The target is 2-C-methyl-D-erythritol 4-phosphate cytidylyltransferase from Actinomycetota.

Target sequence: MAGVIVGERRHPSTGRTRDGAAACHGPVRSSFVAAALGPTWAVVVAAGQGSRFGGAKQYAPLAGRRVLDWSIDAARTAAAGVVLVVPARRVGTAEPAADVVVAGGATRSASVRAGLACVPDDAGVVVVHDAARPLASAGLFGRVVDAVRAGADAAVPGVPVVDTIRRRDGRPVERDQLVAVQTPQAFRAAALRGAHVGQPEATDDATLVEAAGGRVVVVPGDPCNRKITDPADLLLAERLLSEGR

Starting nanobody, numbered sequentially along the chain: QVQLQESGGGLVQPGGSLRLSCAASGLTSKDYAMGWFRQAPGKEREFVAMIYNGFPYTDYADSVKGRFTISRDNGKNTVYLQMDSLKPEDTAVYYCAAANQYRYEKGSASLIDSWGQGTQVTVSS

Structure prediction before any mutation:
Amino acid sequence: MAGVIVGERRHPSTGRTRDGAAACHGPVRSSFVAAALGPTWAVVVAAGQGSRFGGAKQYAPLAGRRVLDWSIDAARTAAAGVVLVVPARRVGTAEPAADVVVAGGATRSASVRAGLACVPDDAGVVVVHDAARPLASAGLFGRVVDAVRAGADAAVPGVPVVDTIRRRDGRPVERDQLVAVQTPQAFRAAALRGAHVGQPEATDDATLVEAAGGRVVVVPGDPCNRKITDPADLLLAERLLSEGR
Amino acid sequence: QVQLQESGGGLVQPGGSLRLSCAASGLTSKDYAMGWFRQAPGKEREFVAMIYNGFPYTDYADSVKGRFTISRDNGKNTVYLQMDSLKPEDTAVYYCAAANQYRYEKGSASLIDSWGQGTQVTVSS
Repeated sequence: MAGVIVGERRHPSTGRTRDGAAACHGPVRSSFVAAALGPTWAVVVAAGQGSRFGGAKQYAPLAGRRVLDWSIDAARTAAAGVVLVVPARRVGTAEPAADVVVAGGATRSASVRAGLACVPDDAGVVVVHDAARPLASAGLFGRVVDAVRAGADAAVPGVPVVDTIRRRDGRPVERDQLVAVQTPQAFRAAALRGAHVGQPEATDDATLVEAAGGRVVVVPGDPCNRKITDPADLLLAERLLSEGR
Repeated sequence: QVQLQESGGGLVQPGGSLRLSCAASGLTSKDYAMGWFRQAPGKEREFVAMIYNGFPYTDYADSVKGRFTISRDNGKNTVYLQMDSLKPEDTAVYYCAAANQYRYEKGSASLIDSWGQGTQVTVSS
């Protein structure tokens, strides 16, 4: 099995995508599979529209670069290739840090599916990452990839829940057994593709994989790996980057 | 702070087993990963295994995967390394290590906050 790529030949490059009008544009990547799984590809989701004022957060400046630039760089440390999923109006914009740029869909799950369609068939591991999490470290990307390569169908970072959590009916939930999940999340490529059959919707892809019978592992996350949701988050991220430099 | 005390090293024949223990004191938070590195004479200190507090996830070096098992004692800050199917190349000083589990990167000795004094493991016929 090792070194065999079923039905494919090595491509140094390809201008021949299977549907070059609306599809992924990028070379077919080939790499050796030293074990059961092929190379890692990342899908960086930057397709959020939001309100006019608040919906551009992944493009906001952070320490002299765009928020999404930090996320792409981190993903690149663990991935042989990066698919960037952008709002439709941004598809024509040059993104030299990504291998493939594709338009997202109406929902997060649809945007992930759009990115997955551009991941080569020989990829063994897919990492899905929210572009609005610019502080995710190379180590965290490596951790989730390693867990999948060790046999999990999905690996998600978790951090402790610090607030008291109650059900809507007022009954308490024991937070000691809970984690707040983050991205990057890593997946066995076949499990992720299978979980998206029928175009289901969820807030994260690990939920879809678990619903399809896959094994999900929670790994230690990073409390500093915050999602940028408002301007105060940018100020905090600026501070954390300057203290960590 | 954190003080780490190893025990359980010794001499064993190839194919044998040893169990190392590391007791930690002075931990000020629940956010510590604990684990093991080893150093053979004239070699750099290398990663062996890491266990994380509150997560079922464990890390192993490829050279020990399937032979070594890291575990933690509930209610005590003691970490164990069960070493089975030992080989001569496992001969080294084994160091207990502790790091902030949210900042630690697999294999990085430079991110370790605290080291034990080491215990010798010798595998020879």

All structures and binding effects described here are computed predictions, not experimental measurements.

The first round made P56S in the nanobody's CDR2, and computed binding went up sharply. The starting design had no reliable pose, whereas the mutant settled against the target, with S56 just grazing target V217. So light a contact hardly explains the gain. Proline restricts the backbone, and removing it may have let the neighboring binder residues F55 and Y57 lie against the target strand spanning V217 to P220. This mutant became the baseline.

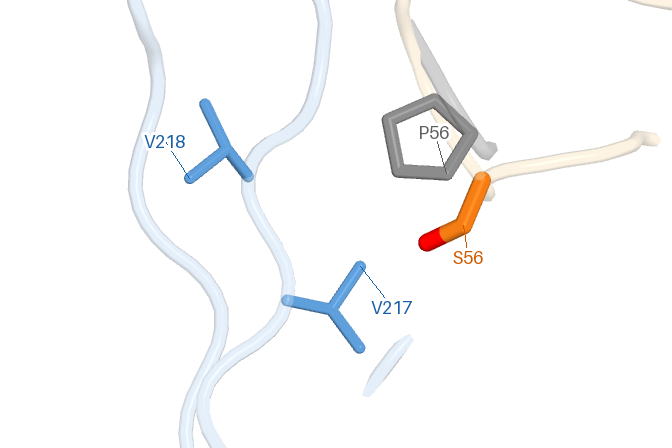
P56S near target V217 and V218, with the old side chain in gray, the new one in orange and target residues in blue. Dashes in these pictures mark polar contacts in a single prediction; the discussion ignores those that don't recur across predictions.

Next came Y52M and F55L in CDR2 with Y104H in CDR3, a combination computed to be strongly unfavorable. In the baseline, Y52 rested on target P220, F55 covered target V218, V219 and P220, and Y104 made a backbone hydrogen bond to target R143. The mutant could not be placed with confidence. Losing broad aromatic surfaces is a plausible cause, though the three mutations could not be judged separately. None was kept.

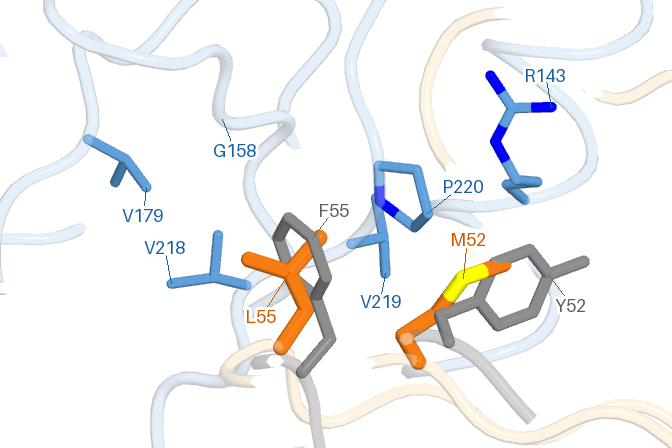
F55L and Y52M, shown with target R143, V218, V219 and P220.

Round three tested Y104K alone, and computed binding fell steeply. The backbone hydrogen bond to target R143 gave way to no dependable pose at all. Such a bond might seem indifferent to the side chain, but the tyrosine may have supported the loop shape that presented it. Lysine would also bring a positive charge near the arginine. Y104 stayed.

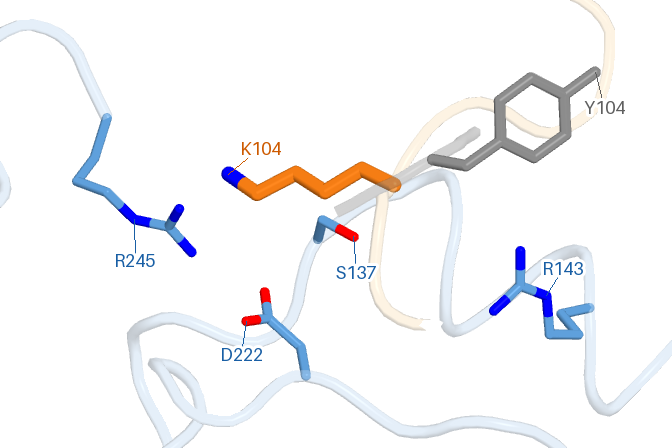
Y104K with target S137, R143, D222 and R245.

The CDR3 mutation Q101L was also computed to be very unfavorable. Q101 had only brushed target R143 and P220. Leucine packed against P220, and binder Y102 gained contact with target G221. These contacts did not explain the loss, a reminder that added packing need not improve a design. The glutamine was retained.

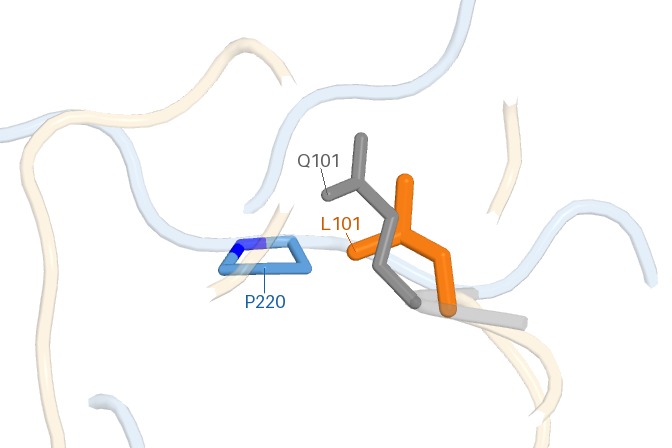
Q101L beside target P220.

With Y52F and Y57F together, computed binding was essentially unchanged. F52 sat on target P220 as the tyrosine had, and F57 kept the contacts with target R143, A147 and V219. Each mutation removed only a hydroxyl, which suggested that the rings did most of the work in this design. The baseline stayed as it was.

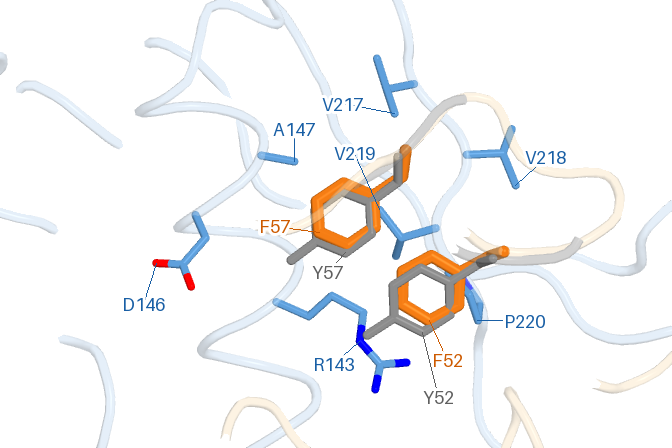
Y57F and Y52F with target R143, A147, V219 and P220.

Round six paired Y57F with D59E in CDR2, and computed binding went up. D59 had made no lasting contact, but E59 formed a salt bridge with target R143, presumably because its extra methylene brought the carboxylate within reach. F57 kept the old contacts and extended to target V217 and P220, while binder Y52 gained a hydrogen bond to R143. Since Y57F had been part of a neutral pair, the glutamate was the likelier source of the gain, although it was not tested alone. Both mutations entered the baseline.

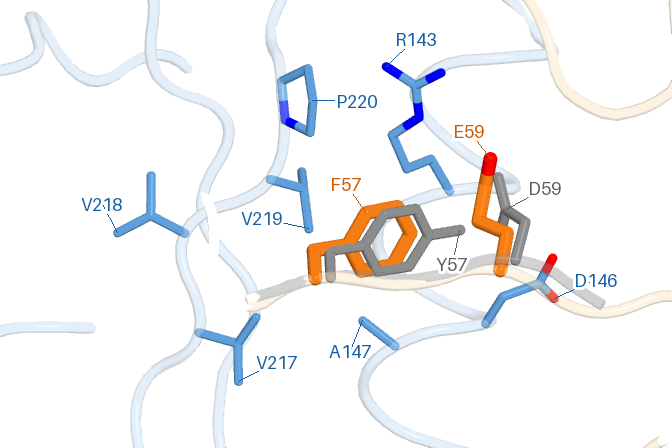
Y57F and D59E with target R143, D146, A147 and V217 to P220.

Combining Y52D with Y104S sent computed binding far down. Y52 had both hydrogen-bonded to target R143 and packed on P220, and Y104 had bonded to R143 through its backbone. No trustworthy pose remained. An aspartate might look like a good partner for arginine, but neither small polar residue could be expected to fill the space of a ring. The pair was dropped.

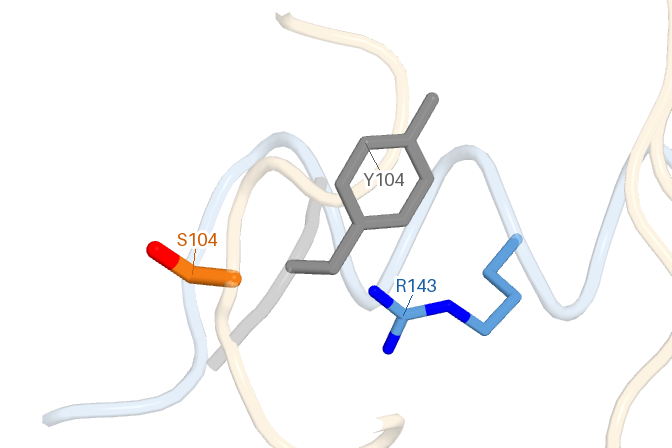
Y104S beside target R143.

In round eight, Y52T, Y102F and K106R were computed to be highly unfavorable as a set. T52 still touched target P220 but lacked the hydrogen bond to R143, and the salt bridge from binder E59 to R143 disappeared too. In CDR3, F102 kept the tyrosine's contacts with target P160, P220 and P223 and added V159, while R106 preserved the salt bridge to target D146. Binder F55 also reached target V179. The lost polar bonds to R143 may have outweighed the extra packing, but no single mutation could be blamed, and the baseline stood.

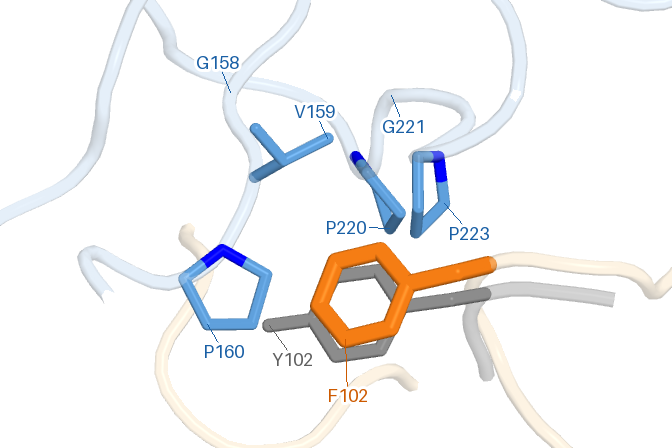
Y102F among target V159, P160, P220 and P223.

Computed binding went down with the single mutation F57N. The phenylalanine had spanned target R143 and A147 on a helix and V217, V219 and P220 on a strand. Asparagine kept only V219. A small polar amide was probably a poor cover for this largely nonpolar surface, which suited either of the aromatic residues tried here. F57 was kept.

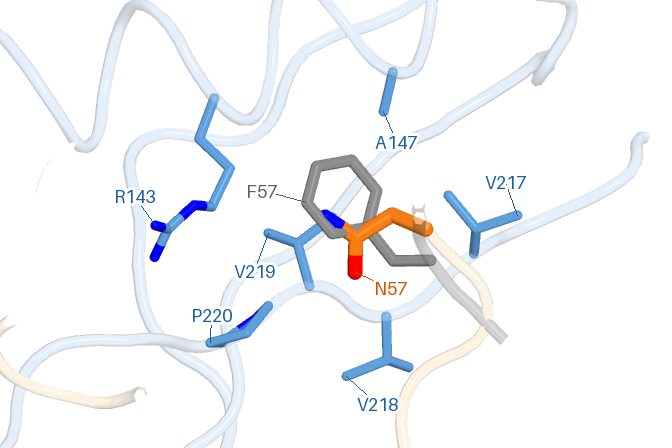
F57N with target R143, A147, V217, V219 and P220.

Round ten brought together F57Y, E59D and Q101P, and computed binding dropped markedly. Y57 no longer reached target V217 or P220, D59 lost the salt bridge to target R143, and binder Y52 lost its hydrogen bond to that arginine. P101 packed on target P220, which glutamine had only skimmed. The first two mutations undid round six, yet the fall was larger than that round's gain, hinting that proline carried its own cost. As with L101, closer contact with P220 came in a poorer design. The set was discarded.

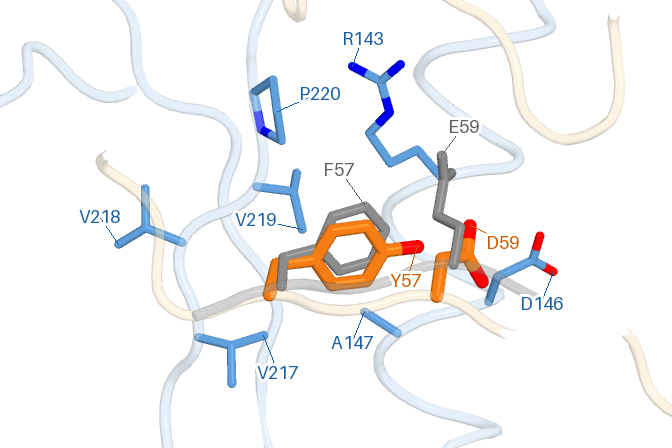
F57Y and E59D with target R143, D146, A147, V219 and P220.

E59D and K106R both conserved charge, yet together they were computed to be strongly unfavorable. D59 gave up the salt bridge to target R143 and sat near the like charge of target D146. R106 touched D146 without the salt bridge that lysine had made. Binder Y52 also lost its hydrogen bond to R143, and binder F57 its contact with target P220. Because R106 had formed the bridge in round eight, arginine was not inherently unable to do so. Side-chain reach and geometry appeared to matter as well as charge, and E59 and K106 remained.

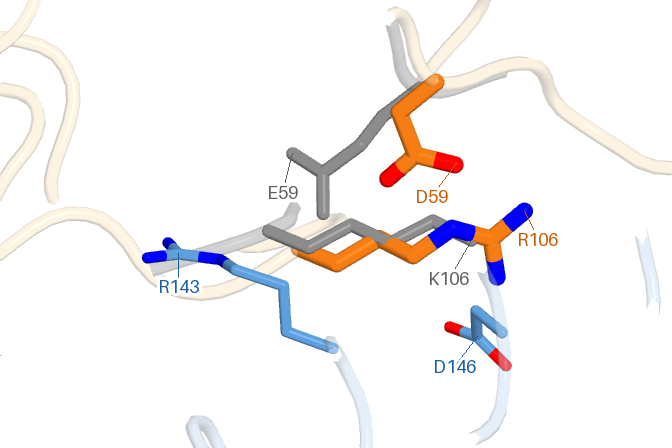
K106R and E59D with target R143 and D146.

The pair F55D and Y102I produced a large fall in computed binding. F55 had lain along target V218 to P220, and Y102 against target P160, P220 and P223. The mutant had no reliable placement. Aspartate would put a charge on a nonpolar strand, and isoleucine lacks the flat face that stacks well on proline, so either could have contributed. Neither was carried forward.

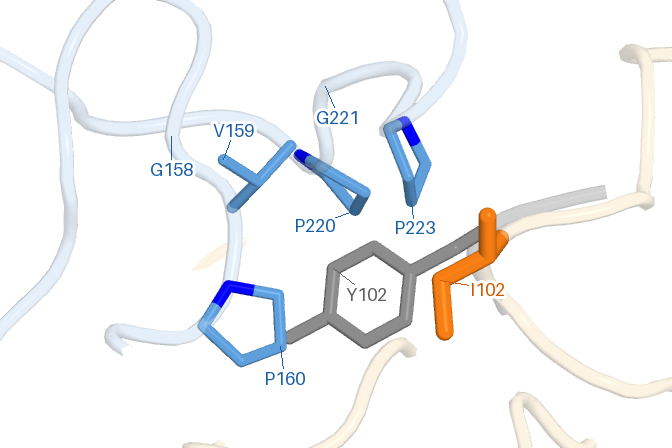
Y102I, laid onto the earlier design's pose, with target P160, P220 and P223.

Round thirteen combined Y52F with E105W and L111D in CDR3, and the result was computed to be favorable. E105 had made only glancing contact with target S137 and R143. Tryptophan packed against target G139, L140, R143 and D222, plausibly because its broad ring could lie on the helix where glycine leaves room. F52 traded the hydrogen bond to R143 for packing against it and stayed on target P220, so that bond was dispensable in this setting. Binder position 111 had no persistent target contact before or after. The contacts pointed to W105 as the main contributor, though no variant isolated it. All three mutations joined the baseline.

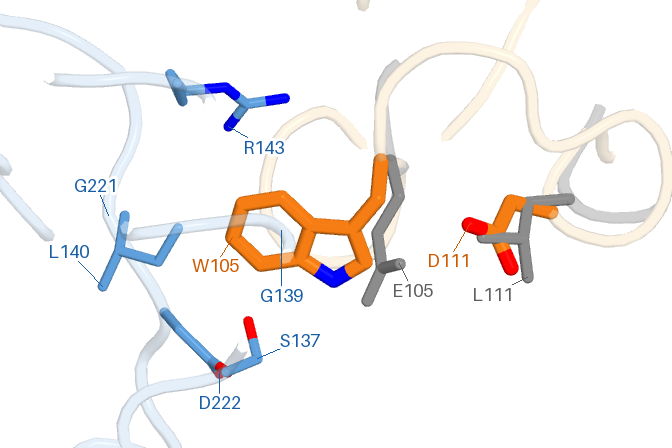
E105W and L111D, shown with target S137, G139, L140, R143 and D222.

When F52Y, F55N and E59M were introduced, computed binding went down a long way. In the baseline, F52 packed on target R143 and P220, F55 covered target V218 to P220, and E59 paired with R143. The mutant yielded no convincing pose. Tyrosine had served at position 52 before, so the likelier causes were the loss of the ring at 55 and of the charge at 59. The baseline was unchanged.

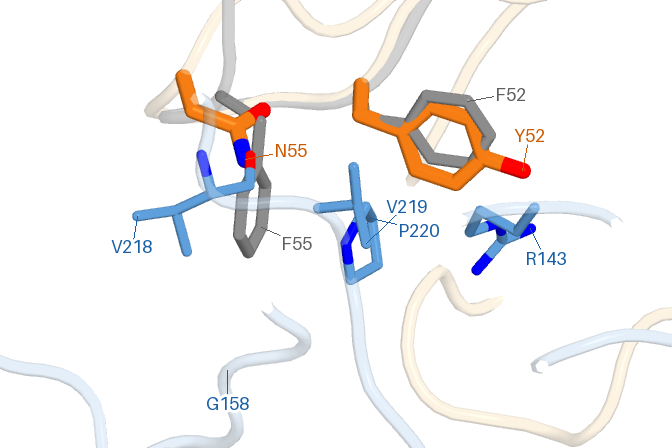
F55N and F52Y, laid onto the earlier design's pose, with target R143, V218, V219 and P220.

F52L with Y102M was computed to be heavily unfavorable. The two rings had shared target P220, with F52 also against R143 and Y102 against P160 and P223. Once they were replaced, the pose became uncertain. Both substitutes were hydrophobic, which suggested that aromatic shape mattered at one or both positions. The mutations were rejected.

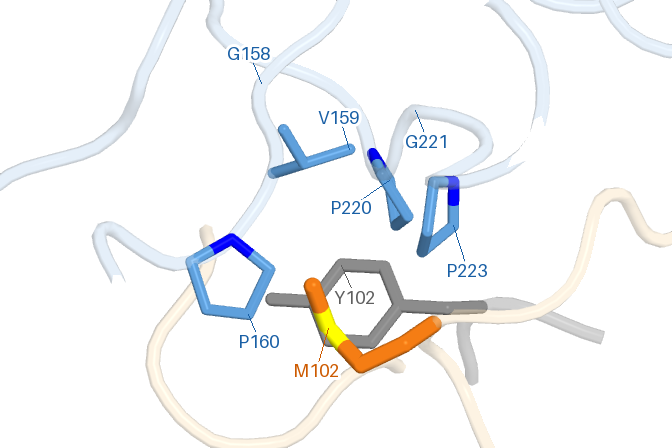
Y102M, laid onto the earlier design's pose, with target P160, P220 and P223.

The best design overall came from round thirteen and carried Y52F, P56S, Y57F, D59E, E105W and L111D. It had a confidently predicted interface, and its computed binding was far above that of the start.

Final nanobody: QVQLQESGGGLVQPGGSLRLSCAASGLTSKDYAMGWFRQAPGKEREFVAMIFNGFSFTEYADSVKGRFTISRDNGKNTVYLQMDSLKPEDTAVYYCAAANQYRYWKGSASDIDSWGQGTQVTVSS

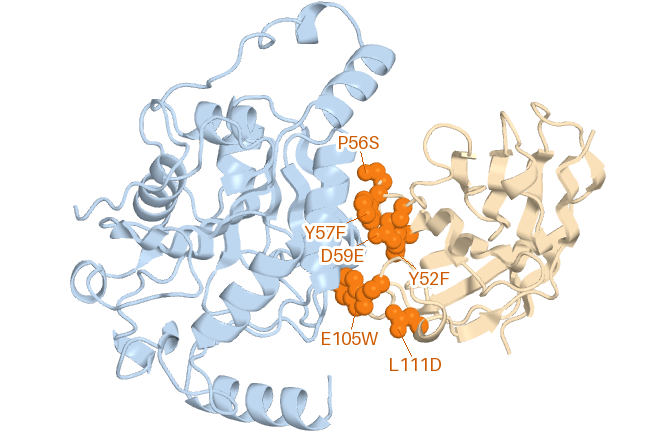
The final complex, with the target in pale blue, the binder in pale orange and side chains that differ from the start as orange spheres.

For this target, the predictions favor aromatic rings gathered around its P220. Binder F52, F55 and F57 covered that proline and the nearby strand and helix, while Y102 lay among target P160, P220 and P223. Tyrosine was also accommodated at binder positions 52 and 57. On the helix, the predictions favor E59 reaching target R143, K106 pairing with target D146, Y104 offering a backbone hydrogen bond to R143, and W105 covering target G139 and L140. They also favor serine over proline at binder position 56 and glutamine at 101, although neither made much contact.

The clearest things to avoid in the binder, each computed to be unfavorable alone, are asparagine at 57, leucine at 101 and lysine at 104. The predictions also argue against nonaromatic residues at 52, 55 and 102 and against shortening or neutralizing E59, though that evidence came from combined mutations.